Design review: a minibinder for an actinomycete PadR domain

A tyrosine ring stands on a helix of the target, the N-terminal domain of a PadR transcription regulator from Actinomycetes, with a second tyrosine and several flanking loops completing the site. An 81-residue minibinder lays its first two helices across this surface.

Target sequence: MQPDYPLLGLLARKPASGYDIGKWLRSDGRFLGRRPSMTPIYRALGELLRRGWVTCTLDQRDAAPDAKVYRLTPAGRQALLEWAASPYEPAERPMAPDFTVRLQFAGQLGPTYALEIVRTELAFRQQQRAEESTALASEDADPVPEIDSQWLQFIDATAKDRGWQSTSWFIGWLETTERQLERIVRAENPHSQVGAVTA

Starting binder: GMTKEEVGVFLDNLDPDFVKAKKDPEMAETFKESGKEIMDEVGVEIDVDNIDLEELKEKVKKKLEELLERLKKEEEEAEKQ

Modelled complex:
């Protein structure tokens, strides 16, 4: 059973009401789903309360009913740290939110966390690219009469090229980001011997 | 199905979150849609063409309170075993 770690990560930044979380979901949290919905948010908050990972208090206000404001407990902070320290496992599909969720909410804990996440994703996508580049194209199509065979080959190649280009861009971004994070980590650990060169 | 904690959290947030959402057109649709999802899950039909946020809020609140009371009674009987 996996609690909703994005909510722990969000609450680690600032205590928030259900309304505040809803606003975030419509903006920066748009990558978590097809469309924003509060139902899974309230379900996740209920589970976090049951586990004792969050608590809530009333936030008294002049002109409105008191808002329930959620915040991490010590147990909730520990759960977030343990999740961030656990091995990152990339999703099979690069469009899945897994990388962005991990980078935002585990990576926010420090540059070493972010570097490990980026390195893991980069290695996974490079391996996936290598496997795709050796795959054979389908040559045994038997299309319905409405489909011209030459046109089918063109559209299939065109769609595959779009996917190839998207993955190429992502790999390039990951490589650039890795280098940036390596510089940041080295700057924070100036006595490190990692990557020393004898020449 | 919803658990007792999920129903409780939703009821606790229904008034203040909906009041804020009512005053923000971008958020009003999000909370209206979420209320419809809850109503569908608990088996209550609504007329989407003519329902406002306050009416939806009250229907959801009433139905969820009925569900919560049912779950509380079931929990009390289980504890007597």
């Amino acid at each position: 059973m996996q609690p909703d770690y994005p909510l722990l990560g969000l609450l680690a930044r600032k205590p928030a009401s259900g309304y505040d979380i809803g606003k975030w979901l419509r903006s920066d949290g748009r990558f978590l789903g097809r469309r924003p919905s509060m139902t899974p948010i309230y379900r996740a908050l209920g589970e976090l309360l049951r586990r004792g990972w969050v608590t809530c208090t009333l936030d008294q206000r002049d002109a409105a009913p008191d808002a329930k404001v959620y915040r991490l407990t010590p147990a909730g902070r520990q759960a977030l740290l343990e999740w961030a320290a656990s091995p990152y496992e990339p999703a099979e599909r690069p469009m899945a939110p897994d990388f962005t969720v991990r980078l935002q909410f585990a990576g926010q804990l420090g540059p070493t966390y972010a570097l490990e996440i980026v390195r893991t994703e980069l290695a996974f996508r490079q391996q996936q690219r290598a496997e795709e580049s050796t795959a054979l194209a389908s040559e045994d199509a038997d299309p319905v009469p409405e489909i011209d065979s030459q046109w089918l080959q063109f559209i299939d190649a065109t769609a595959k090229d779009r996917g190839w280009q998207s993955t190429s861009w992502f790999i390039g971004w990951l490589e650039t980001t890795e280098r940036q994070l390596e510089r940041i980590v080295r700057a924070e650990n100036p006595h490190s011997q990692v990557g020393a060169v004898t020449a | 199905g919803m658990t007792k904690e999920e129903v409780g959290v939703f009821l606790d947030n229904l008034d203040p979150d909906f009041v804020k959402a009512k005053k923000d057109p971008e958020m009003a649709e999000t909370f209206k849609e979420s209320g419809k999802e809850i109503m569908d899950e608990v088996g209550v039909e609504i007329d989407v063409d003519n329902i406002d946020l306050e009416e939806l809020k009250e229907k959801v609140k009433k139905k969820l309170e009925e569900l919560l009371e049912r779950l509380k009674k079931e929990e009390e009987e289980a504890e007597k075993q």

All structures and binding effects here are computed predictions, and none has been measured. Each trial modifies the best design so far, called the reference. Substitutions always belong to the binder, and the target's residues are labelled as such.

Trial 1. V9K replaces a first-helix valine that rests against target Y42, L45 and G46. It renders the binder less potent in the prediction, and the reference stands. The variant has no reliable placement, probably because a long, charged lysine suits this shallow, nonpolar patch poorly.

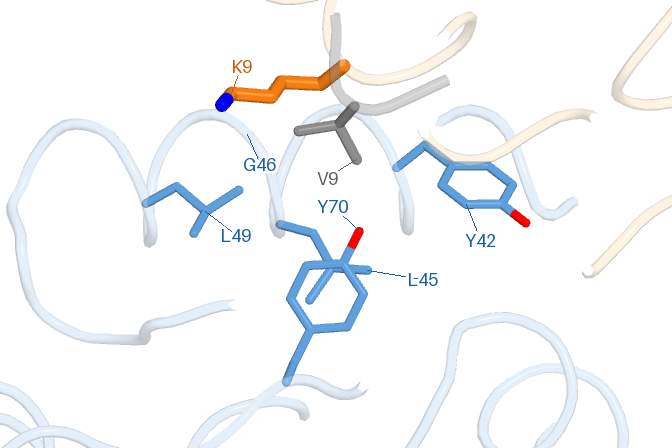
V9K beside target Y42, L45 and G46, with the old side chain gray, the new one orange and target residues blue. These views use one predicted model apiece and draw its polar contacts as dashes; the text follows the consensus of the predictions, so the two can differ.

Trial 2. D12L changes a residue lying against target K68, E26N one whose backbone hydrogen-bonds to target R26, and K57R a third-helix residue without steady target contact. If we introduce all three, we expect looser binding, so they are dropped. No dependable pose emerges. Removing acids near basic target residues may be the cost, though no substitution is isolated.

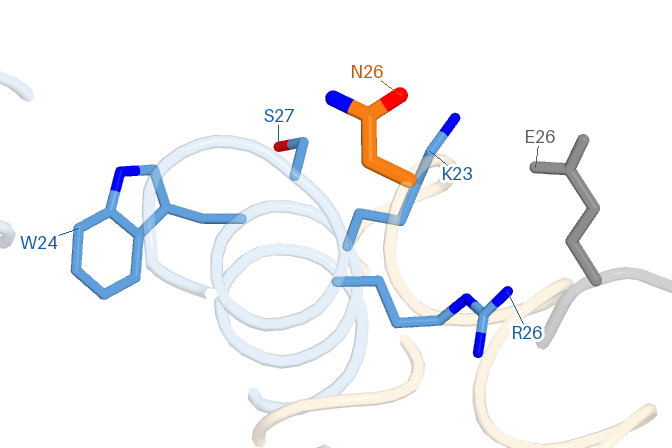
E26N near target K23 and R26, with the variant laid onto the earlier design's pose.

Trial 3. I38Q alters a second-helix isoleucine touching target T39. Introduced into this binder, it is a predicted setback and is not kept. The model cannot place the variant with confidence. A polar amide may be a poor substitute for a branched hydrocarbon, either against the threonine or between the binder's own helices.

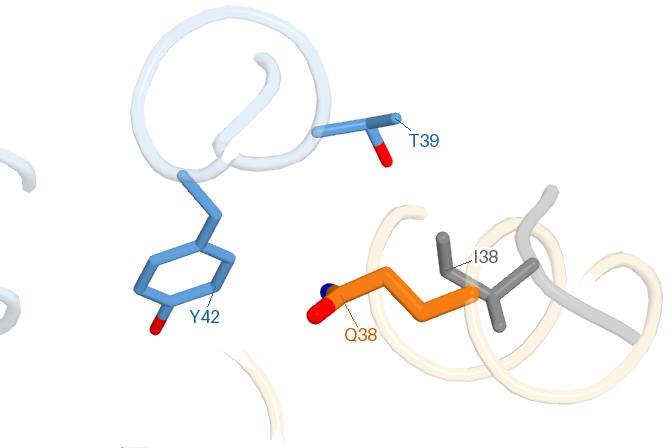
I38Q beside target T39 and Y42.

Trial 4. S34A changes a serine that sits against target M38 and hydrogen-bonds to its backbone. Flagging this one as probably looser than the reference, by prediction, and leaving it behind. Its pose is uncertain. Alanine is nearly as small but has no hydroxyl, which suggests that the hydrogen bond matters.

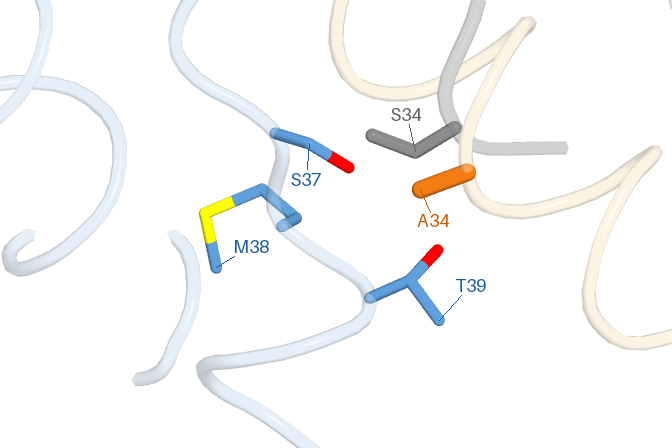
S34A beside target S37, M38 and T39.

Trial 5. A21E replaces an alanine in contact with target Y19. It renders the binder less potent in the model, so alanine stays. With no trustworthy pose, we can only infer that a larger, charged side chain crowds the ring.

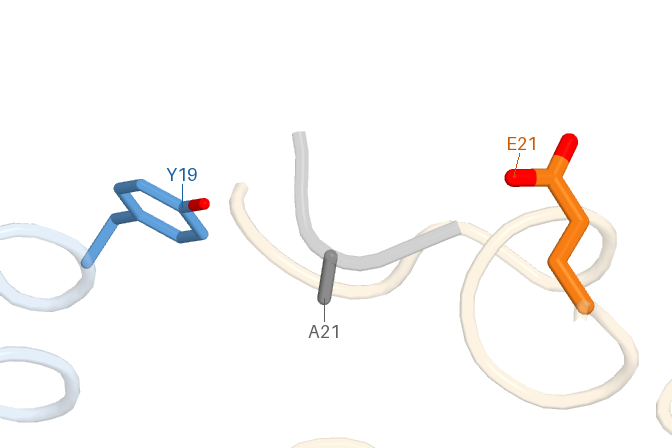
A21E near target Y19, with the variant laid onto the earlier design's pose.

Trial 6. P16Y replaces a first-helix proline lying on the target loop of P65, D66 and A67. If we introduce it, we see far tighter predicted binding, and the variant becomes the reference. Tyrosine touches the same loop residues. Elsewhere, binder F10 reaches target T39 and binder D24 pairs with target K23, while binder E33 loses its salt bridge to target R35. The broad ring probably covers the loop better, and removing proline may also steady the helix.

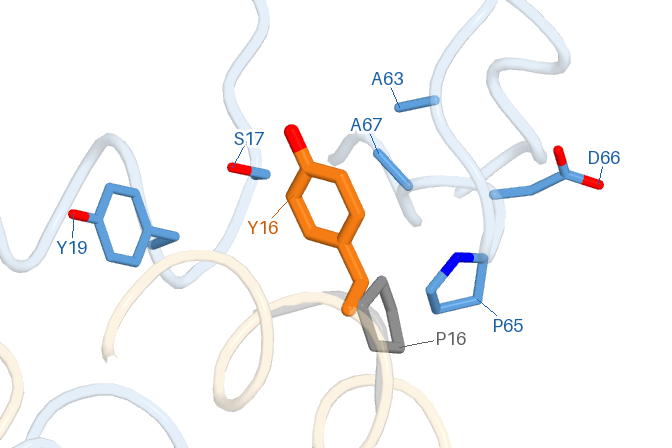
P16Y with target Y19, P65, D66 and A67.

Trial 7. E37T shortens a glutamate that forms a salt bridge with target R35 and hydrogen bonds with target S37 and T39. In this binder, it is a computed setback and is discarded. Threonine only grazes target T39, apparently lacking the reach and charge to maintain that polar network.

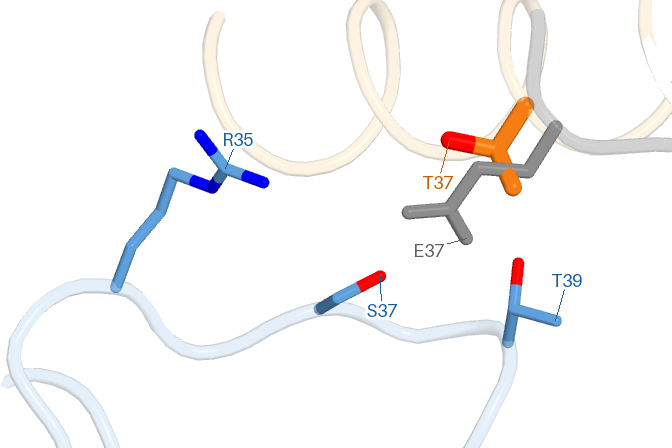
E37T beside target R35, S37 and T39.

Trial 8. E5R changes a glutamate against target G46 and R50, E6L one salt-bridged to target R43, and D15F an aspartate touching target P65. Flagging the set as probably looser than the reference in the model, so it goes no further. Binder R5 now sits near the like charge of target R50. Binder L6 touches target Y42 and R43 without a salt bridge, and binder F15 finds no steady partner. Binder D12 also loses target K68. Poorer charge matching is a plausible shared cause.

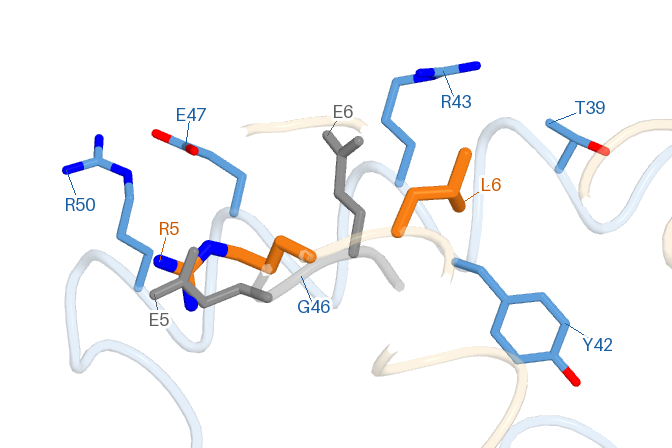
E5R and E6L with target Y42, R43, G46 and R50.

Trial 9. K22L alters a residue with no steady target contact, T30I one resting on target P36, S37 and M38, and E33Q one that only brushes target P36 and S37. Together they render the binder far less potent in the prediction, and the reference is unchanged. Binder I30 touches target R26 and P36 but leaves S37 and M38, while binder L22 and Q33 make no lasting contact. The salt bridge from binder D12 to target K68 also disappears. The binder may have shifted, but blame cannot be assigned to one substitution.

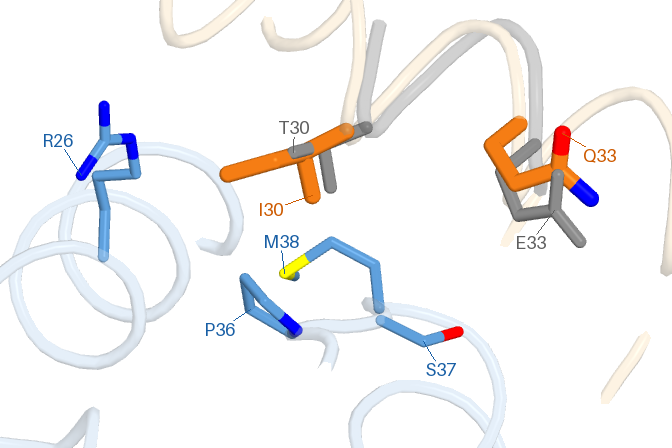
T30I and E33Q with target R26, P36, S37 and M38.

Trial 10. F10W enlarges a ring lying on target T39 and Y42, and D12S removes the acid paired with target K68. D17G removes a side chain that hydrogen-bonds to target Y42 and the backbone of target Y19. If we introduce these, we expect far looser binding, and none is retained. No convincing pose is found. Lost polar anchors, an oversized ring and a helix loosened by glycine could each contribute.

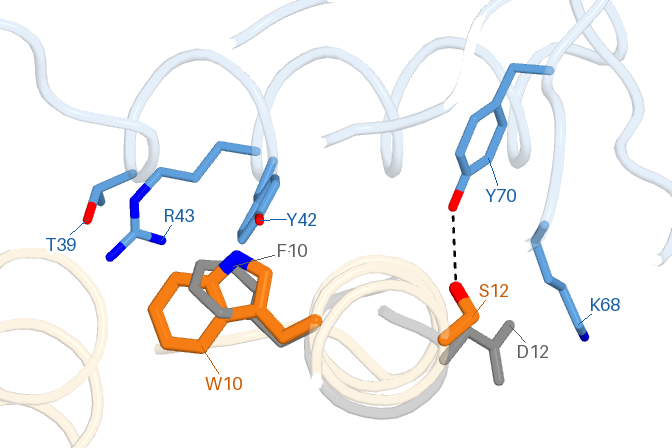
F10W and D12S with target T39, Y42 and K68.

Trial 11. V9S changes the valine on target Y42 and L45, F10L the ring on target T39 and Y42, and Y16K the tyrosine on the target's P65 to A67 loop. Introduced together, they are a large predicted setback and are set aside. The binding mode is unresolved. Giving up so much nonpolar and aromatic surface probably undermines the first helix's fit.

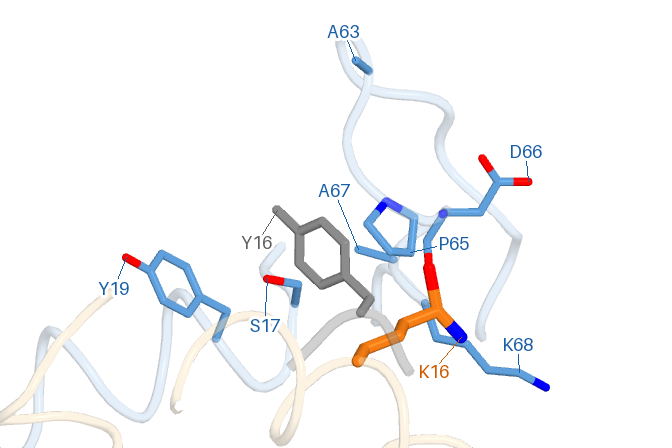
Y16K with target Y19, P65, D66 and A67.

Trial 12. S34P replaces the serine that now hydrogen-bonds to target S37 as well as the backbone of target M38. Flagging it as probably far looser than the reference, by computation, so serine remains. The variant cannot be placed reliably. Like alanine, proline lacks the hydroxyl, and it may also distort the second helix.

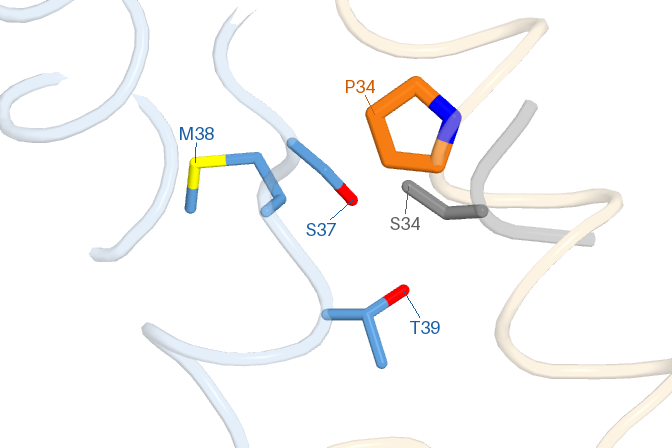
S34P beside target S37, M38 and T39.

Trial 13. M2F, V19S and E33Q change residues that only skim the target, at its R43, its P65, and its P36 and S37 respectively. They render the binder more potent in the prediction and all enter the reference. Binder F2 now lies against target R43 and binder S19 against target P65, while binder Q33 remains marginal. Binder E41 loses its salt bridge to target R43. An aromatic ring against arginine is often favorable and may help here, but the credit belongs to the set.

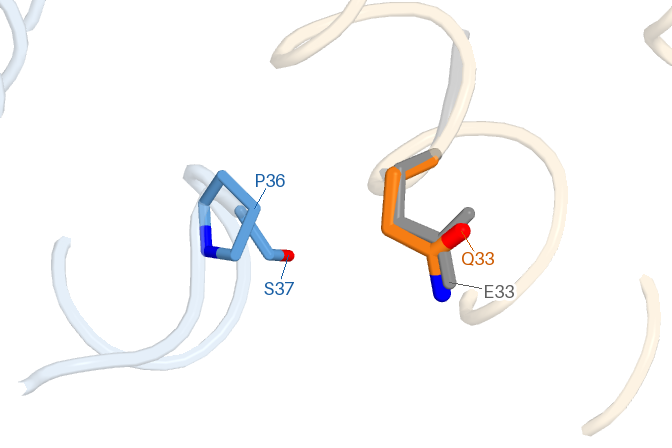
E33Q beside target P36 and S37.

Trial 14. N50G changes a binder loop residue with no steady target contact. If we introduce it, we see tighter predicted binding, and it is carried forward. Glycine makes no steady contact either. Binder F10 gains target T39 and R43, and binder Y16 gains target Y19 but leaves D66. Binder D17 loses its bond to the backbone of target Y19. These distant changes do not clearly explain the gain, though glycine may ease the loop's turn.

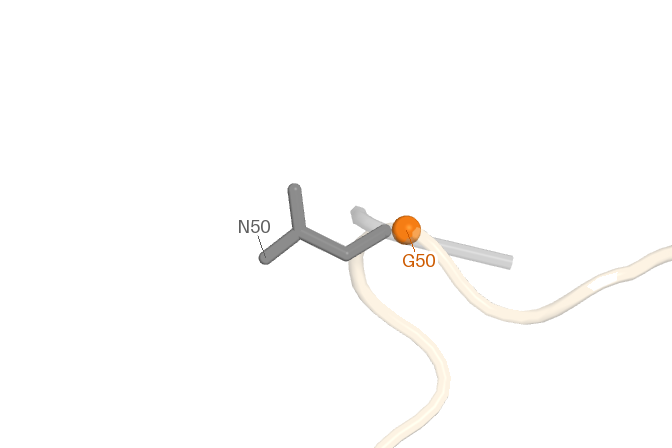
N50G, with no target residue close enough to be drawn.

Trial 15. E6R reverses the charge paired with target R43, D12W replaces the acid paired with target K68, and Y16F removes the hydroxyl from the ring on target Y19 and A67. In this binder, the combination is a large computed setback and is not adopted. No credible pose results. Losing the salt bridges and facing arginine with arginine seem likelier causes than the missing hydroxyl, although they are not separated.

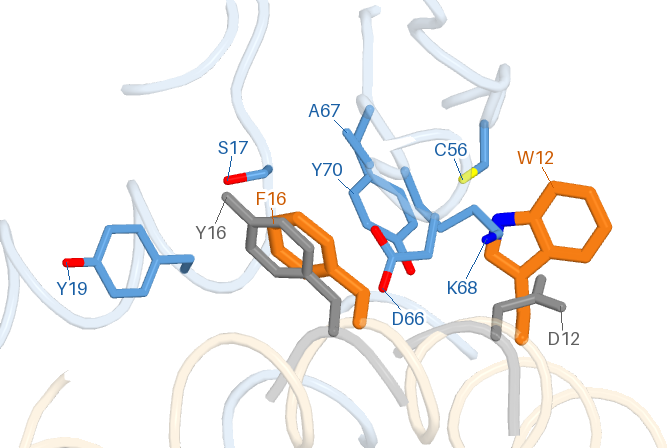
Y16F and D12W with target Y19, A67 and K68.

Trial 16. V9P changes the valine on target Y42 and L45, D12E lengthens the acid paired with target K68, and D17V replaces the aspartate hydrogen-bonded to target Y42. Flagging these as probably far looser than the reference in the model, which leaves it unchanged. The pose is again uncertain. Proline may disrupt the helix and valine cannot replace the hydrogen bond, so little can be concluded about D12E itself.

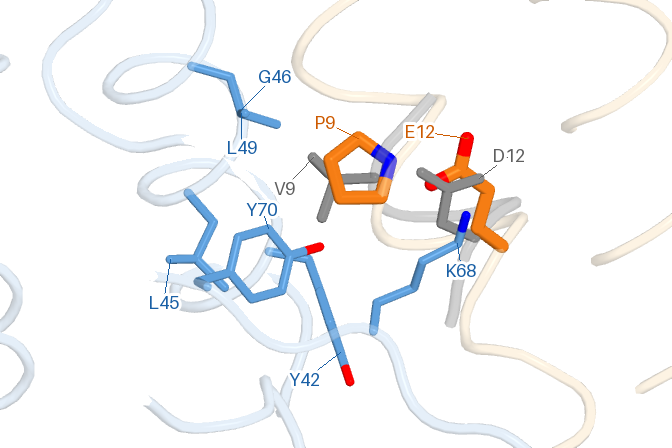
V9P and D12E with target Y42, L45 and K68.

The best design is the reference from trial 14, carrying M2F, P16Y, V19S, E33Q and N50G. It is predicted to bind far better than the start, with a confidently modelled interface.

Final binder: GFTKEEVGVFLDNLDYDFSKAKKDPEMAETFKQSGKEIMDEVGVEIDVDGIDLEELKEKVKKKLEELLERLKKEEEEAEKQ

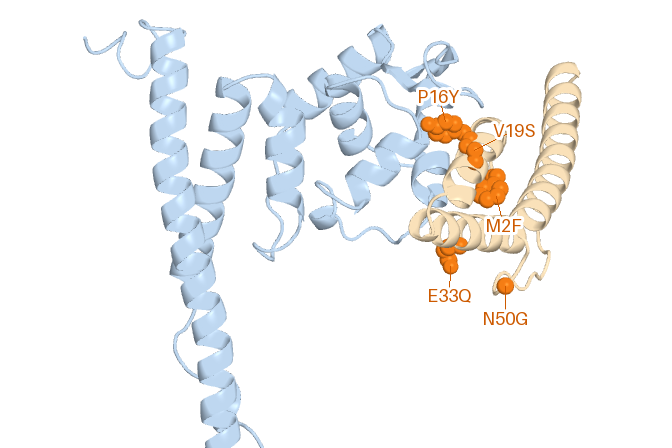
The final complex, with the target pale blue, the binder pale orange and side chains that differ from the start as orange spheres.

The predictions favor a first helix that surrounds target Y42, using a compact nonpolar residue at binder position 9, phenylalanine at 10 and aspartate at 17, with asparagine at 13 bonding to target Y70. Tyrosine at binder position 16, against target Y19 and A67, gives the largest predicted gain from a single substitution. On the second helix, they favor serine at 34 for the backbone of target M38, glutamate at 37 for target R35, S37 and T39, and isoleucine over glutamine at 38. Away from the interface, glycine is preferred to asparagine at 50.

Acids at binder positions 6 and 12, facing target R43 and K68, and an aromatic ring at 2 also appear useful, though that evidence comes only from combined substitutions. The predictions argue against lysine at binder position 9, glutamate at 21, positive charges opposite the target's arginines, and proline at 9 or 34 within the contacting helices.